# Changing a minibinder against 6-carboxy-5,6,7,8-tetrahydropterin synthase

The target is 6-carboxy-5,6,7,8-tetrahydropterin synthase from *Ruminiclostridium*.

Target sequence: MFEGFKLKYRLNAKHSLSNDAKNIHPHTFEISLLFEQLQLEKKVDLYSIDRIIENFLLLYQNKYLNDISPFNQLEPSIENMGNVFYEEFKVILHNEQLNLIQLEISETPLRVYLVSDRLMFSSIKLK

Starting binder: MKIVKARIRLLEDDDDDFLPAVAYVERDANGNITRARIEVIEDDDKTVYAFLFATARGIEDDEIVPATAFVRNKKTGEYRRVKATVRLDLED

Co-folded model of the target and the binder:
Amino acid sequence: MFEGFKLKYRLNAKHSLSNDAKNIHPHTFEISLLFEQLQLEKKVDLYSIDRIIENFLLLYQNKYLNDISPFNQLEPSIENMGNVFYEEFKVILHNEQLNLIQLEISETPLRVYLVSDRLMFSSIKLK
Amino acid sequence: MKIVKARIRLLEDDDDDFLPAVAYVERDANGNITRARIEVIEDDDKTVYAFLFATARGIEDDEIVPATAFVRNKKTGEYRRVKATVRLDLED
């Protein structure tokens, strides 16, 4: 049985894909983080975690992603954004004694890119 | 993914001090580093992270690699981006 927390965040940003740098696409990306405690006896301060994550996201908020690292060298596709943010949030949450299990990112409600180090969510292509 | 020692220097001022760090490296099938995540080991005032995304050429042992560091002030919780250089101490 898995027990953990899922927190959701919005990132307003713009990006251009590699085939047309002049077409700047503004999006509201939805980012979901699924994580568990490394120490089960300690209570998780979700307000503090929200503040930490939101403060980190300020580096990207309302930005043209193609101008900022690492997306100035790596196309800011939803897949690349998901992979990068997974790595960044894994570090940030680990410093708070939390283990990031899964990141989801979407630019529309109809399509979600998923990054996980576990198989528990591998059935997403069903239904 | 493998953990190696690293050093990171923040280029904010004339300060040339390297901060001790660890790097979590990913390699392709040929052994070339494709990504690295760098974290400064100990600092009471700040948390420092950096990421490397290798291009077609690899990253060599002790090579000075330009990077962007993300610095969190532990008092305020604010993040900033800082120009930096990273050196990885790969297996010898």

All structures and binding effects described here come from computation, and none has been measured.

## R81→F

The binder mutant R81→F is predicted to bind more weakly than the starting design, which serves as the template. R81, on strand 6, hydrogen-bonds to the backbone of target L59 and lies against target L59 and I68. Phenylalanine offers a greasy surface but cannot donate that bond. The mutant has no reliable pose, so its own contacts are unknown.

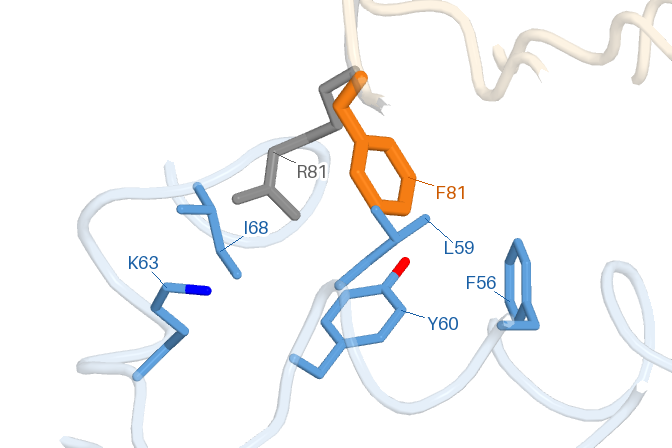
R81→F laid onto the template's pose near target F56, L59, Y60 and I68, with the old side chain gray, the new one orange and target residues blue. Dashes in these pictures mark polar contacts in a single prediction; some don't hold up in repeat predictions, and the text doesn't count them.

## R81→V

Weaker binding is also predicted for R81→V, again without a dependable pose. Valine is short and branched, and lacks both arginine's reach and its polar tip. Hydrophobic character alone seems insufficient beside target L59.

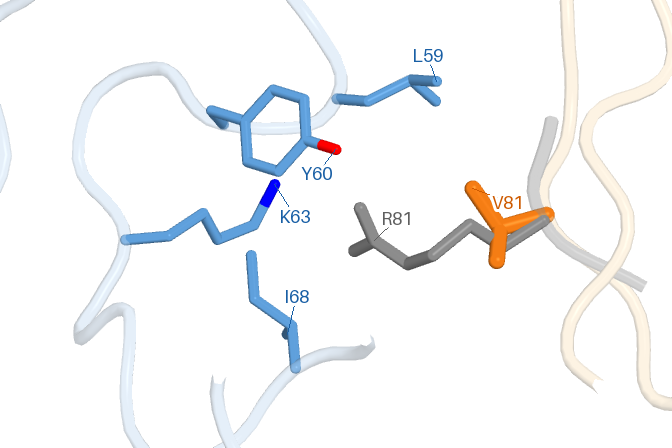
R81→V superimposed on the template's pose beside target L59, Y60 and I68.

## R80→Q + R81→V

This pair is predicted to bind more weakly, and its placement is uncertain. Binder R80 only grazes target L59 in the template. Replacing it with neutral glutamine does not make up for the valine at 81.

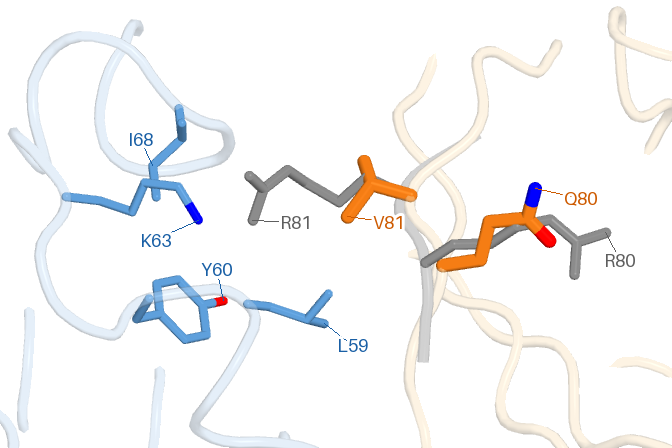
R80→Q + R81→V laid onto the template's pose near target L59, Y60 and I68.

## E39→V + R81→Y

With E39→V + R81→Y, predicted binding weakens. Binder E39, on strand 3, rests against target V91, a plausible partner for valine. Tyrosine at 81 can donate a hydrogen bond, but from a rigid ring with a different geometry from arginine's. No trustworthy pose emerges, and the two effects cannot be separated.

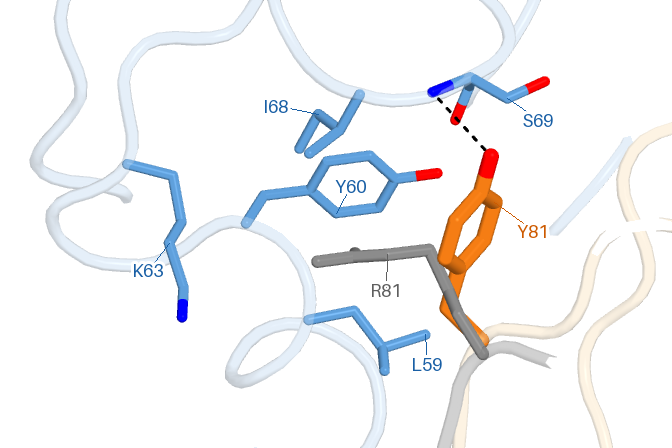
R81→Y beside target L59, Y60, I68 and S69.

## Y49→F + F53→W

The mutant Y49→F + F53→W is predicted to bind much more tightly and becomes the template. Both changes lie on strand 4. F49 keeps tyrosine's contacts with target V91 and I92, nonpolar side chains that have no use for a hydroxyl. W53 retains those with target P70, L74 and V84, and its larger ring also reaches target E87.

Nearby, binder F70 gains contact with target E88. Binder R37 loses its salt bridge to target E87, but binder E26 no longer sits near that like charge. A better fit of the rings may explain the gain, though neither change can be credited alone.

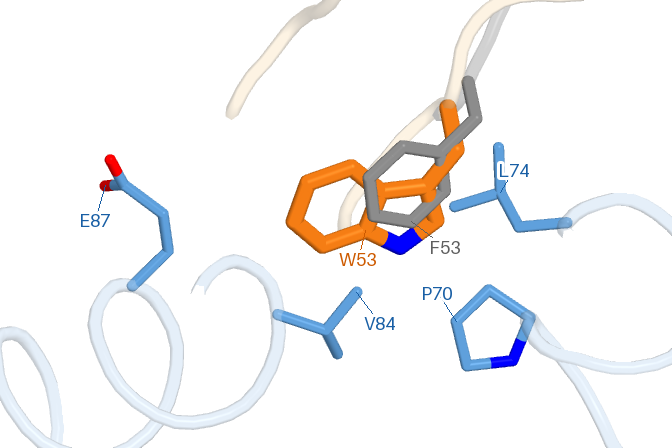
F53→W among target P70, L74, V84 and E87.

## F70→W

F70→W is predicted to bind far more weakly. In the template, this strand 5 phenylalanine fits against target F56, L59 and E88. The mutant cannot be placed with confidence, but the bulkier indole may crowd a space that suits a single ring.

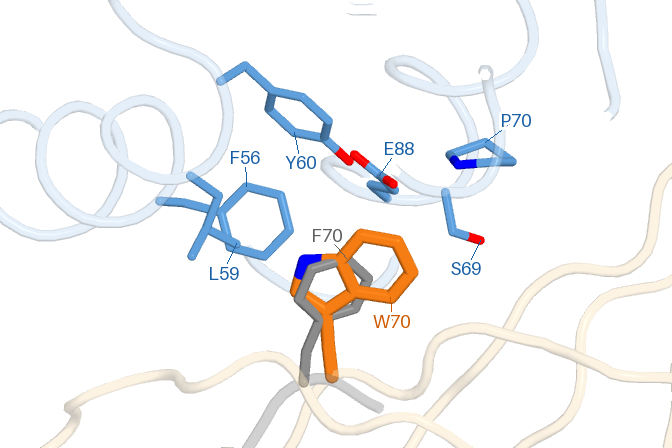
F70→W near target F56, L59 and E88.

## R37→L

Predicted binding is essentially unchanged by R37→L, and the template keeps arginine. On strand 3, leucine touches target V91 just as arginine does. With the salt bridge to target E87 already gone, this position probably contributes mainly through its hydrocarbon portion.

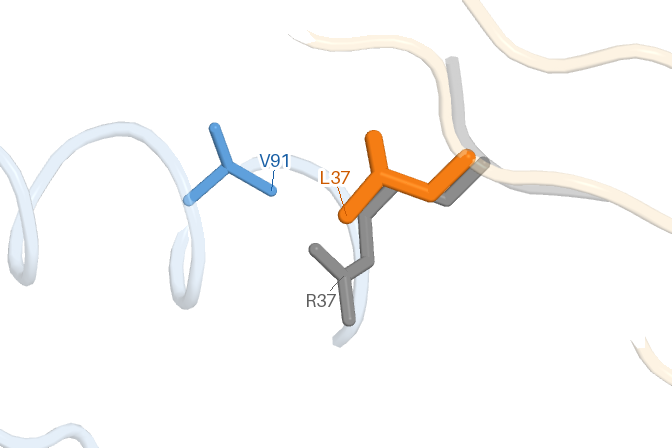
R37→L next to target V91.

## Y79→H

For Y79→H, the prediction is much weaker binding. Binder Y79, on strand 6, lies against target F56 and I92 and makes a backbone hydrogen bond with target N55. Histidine is smaller and more polar, so it probably covers those hydrophobic residues poorly, although no reliable pose is available to confirm this.

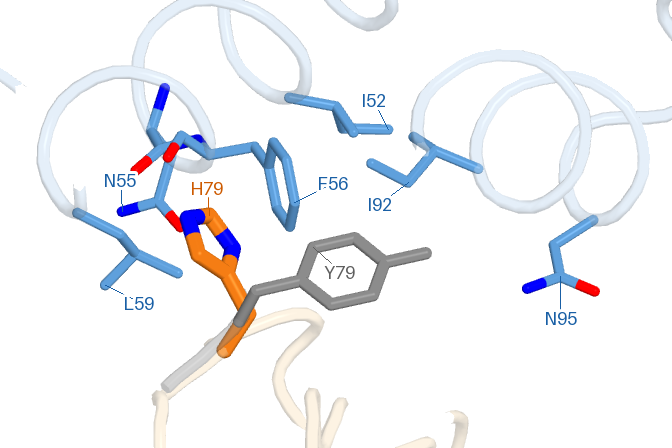
Y79→H laid onto the template's pose among target I52, N55, F56, L59 and I92.

## F49→Y + R81→Y

Combining F49→Y with R81→Y gives far weaker predicted binding and an unresolved pose. One change returns a hydroxyl to the ring beside target V91 and I92, while the other removes the arginine that bonds to the backbone of target L59. Either could contribute, though every mutant lacking R81 has lost ground.

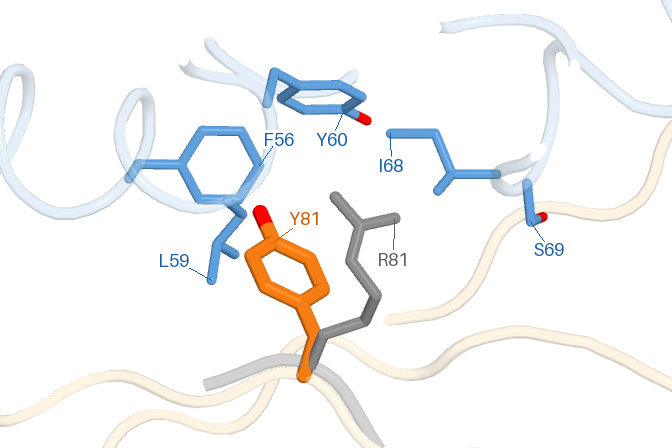
R81→Y superimposed on the template's pose near target L59, Y60, I68 and S69.

## F70→E

The F70→E mutant is expected to bind much more weakly, with no settled pose. Glutamate would remove the ring from target F56 and L59 and bring a negative charge near target E88. Together with the tryptophan result, this suggests that both size and nonpolar character matter here.

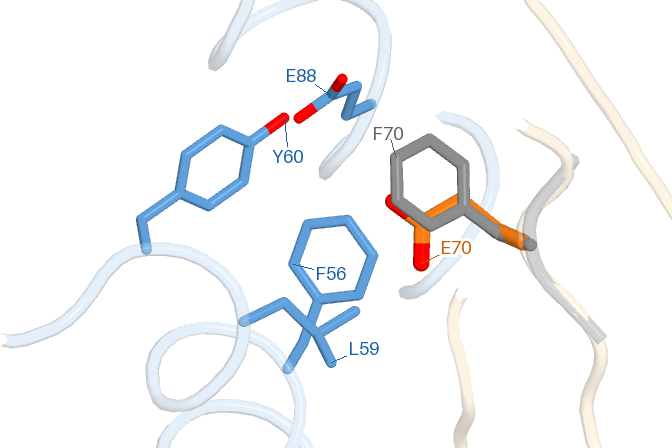
F70→E laid onto the template's pose near target F56, L59 and E88.

## F70→H + R80→S

Predicted binding falls sharply with F70→H + R80→S. Binder H70 still touches target F56 but loses L59 and E88, and binder Y79 slips off target F56. S80 makes no lasting contact, where arginine made only a marginal one. New contacts elsewhere, including binder F51 with target V91, do not compensate. The smaller, polar ring is the likelier cause, but it is not tested alone.

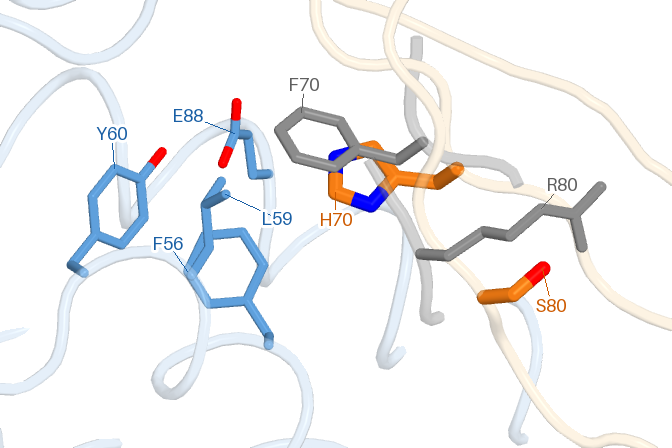
F70→H + R80→S, with target F56, L59, Y60 and E88.

## T85→K

T85→K is predicted to bind more tightly, and the template takes on the lysine. Neither side chain at this strand 6 position has a steady contact with the target. Elsewhere, the backbone hydrogen bond with target N55 passes from binder Y79 to G77, Y79 gains contact with target N55 and L59, and binder R72 loses a salt bridge to target E96. The same shifts accompany the neutral R37→L change, so the contacts do not explain the gain.

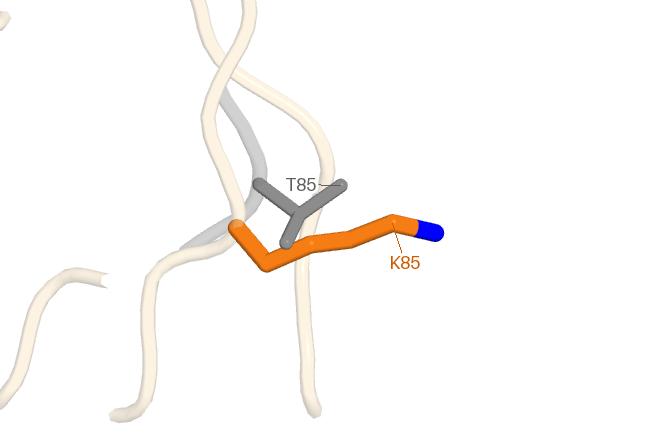
T85→K, with no target residue close enough to be drawn.

## G77→D

Tighter binding is predicted for G77→D, which is carried into the template. Glycine, on strand 6, offers only its backbone hydrogen bond to target N55. Aspartate keeps that bond, rests against target R51 and I52, and forms a salt bridge with R51.

Binder T76 adds a backbone hydrogen bond with target R51, while binder R72 meets target I52 and regains its salt bridge to target E96. The new charge pair plausibly anchors this edge of the interface.

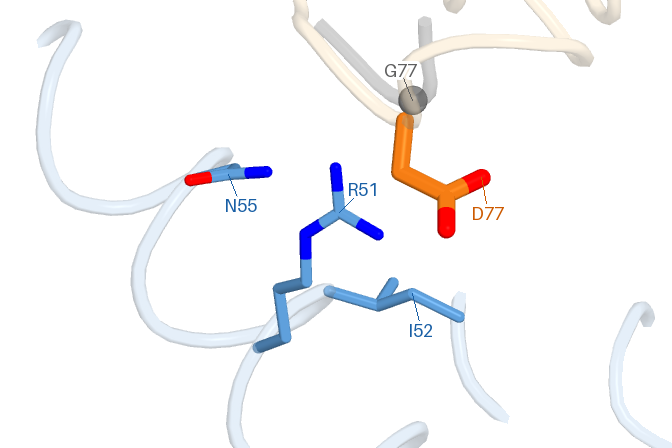
G77→D beside target R51, I52 and N55.

## Y79→F

Y79→F is predicted to bind about as tightly as the template, so tyrosine stays. Both rings contact target I52, N55, F56, L59 and I92. Binder F49 loses touch with target F56, and binder W53 with target L74, at no evident cost. Set beside histidine, this suggests that the six-carbon ring matters and the hydroxyl is dispensable.

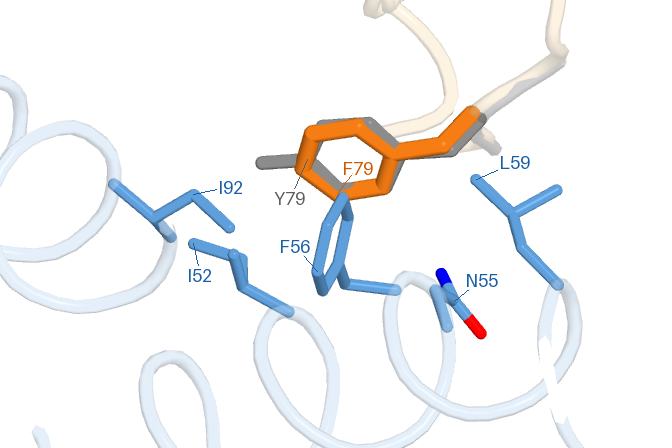
Y79→F among target I52, N55, F56, L59 and I92.

## W53→I

With W53→I, the binder is predicted to bind more weakly. Tryptophan spans target P70, L74, V84 and E87, whereas isoleucine holds no steady contact. It is hydrophobic but apparently too short for a patch that both phenylalanine and tryptophan reach.

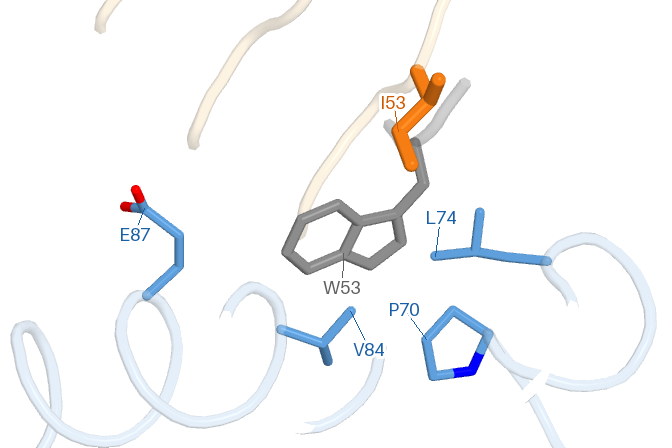
W53→I near target P70, L74, V84 and E87.

## T68→L

Much weaker binding is predicted for T68→L. On strand 5, threonine sits against S69 in a target loop, which leucine only brushes. Binder W53 also loses target P70 and L74, and binder R72 loses target I52. The larger side chain may shift how the sheet sits, disturbing contacts well beyond its own.

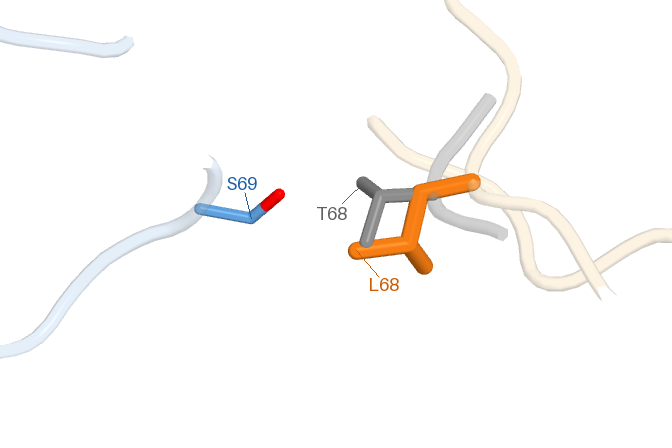
T68→L next to target S69.

## What the target wants from a binder

The best design carries Y49→F + F53→W + G77→D + T85→K. It has a confidently modelled interface and is predicted to bind much more tightly than the starting design.

Final binder: MKIVKARIRLLEDDDDDFLPAVAYVERDANGNITRARIEVIEDDDKTVFAFLWATARGIEDDEIVPATAFVRNKKTDEYRRVKAKVRLDLED

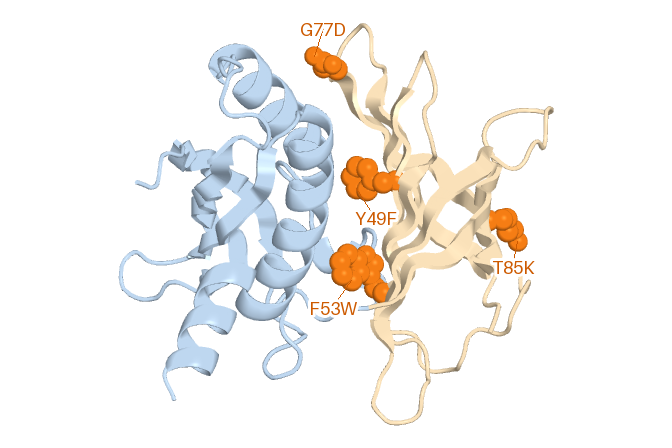
The final complex, with the target pale blue, the binder pale orange and the side chains that differ from the start as orange spheres.

The predictions favor an aromatic binder face over the target's hydrophobic helical surface. Binder position 70 does best with phenylalanine against target F56 and L59, while 79 accepts tyrosine or phenylalanine. Position 53 appears to need a large ring to reach target P70, L74 and V84. W53 is favored together with F49, which covers target F56, V91 and I92. Binder F51, never varied, lies against target E87 and E88.

Around these rings, the predictions favor specific polar partners: binder D77 for target R51, supported by binder R72 at target E96, and binder R81, which finally bonds to the backbone of target L59 and S69. Threonine is preferred at 68, arginine and leucine serve equally at 37, and lysine at 85 helps for unclear reasons.

The changes to avoid, on these predictions, are aromatic or short nonpolar replacements for R81, bulkier or polar residues at 70, histidine at 79, isoleucine at 53 and leucine at 68.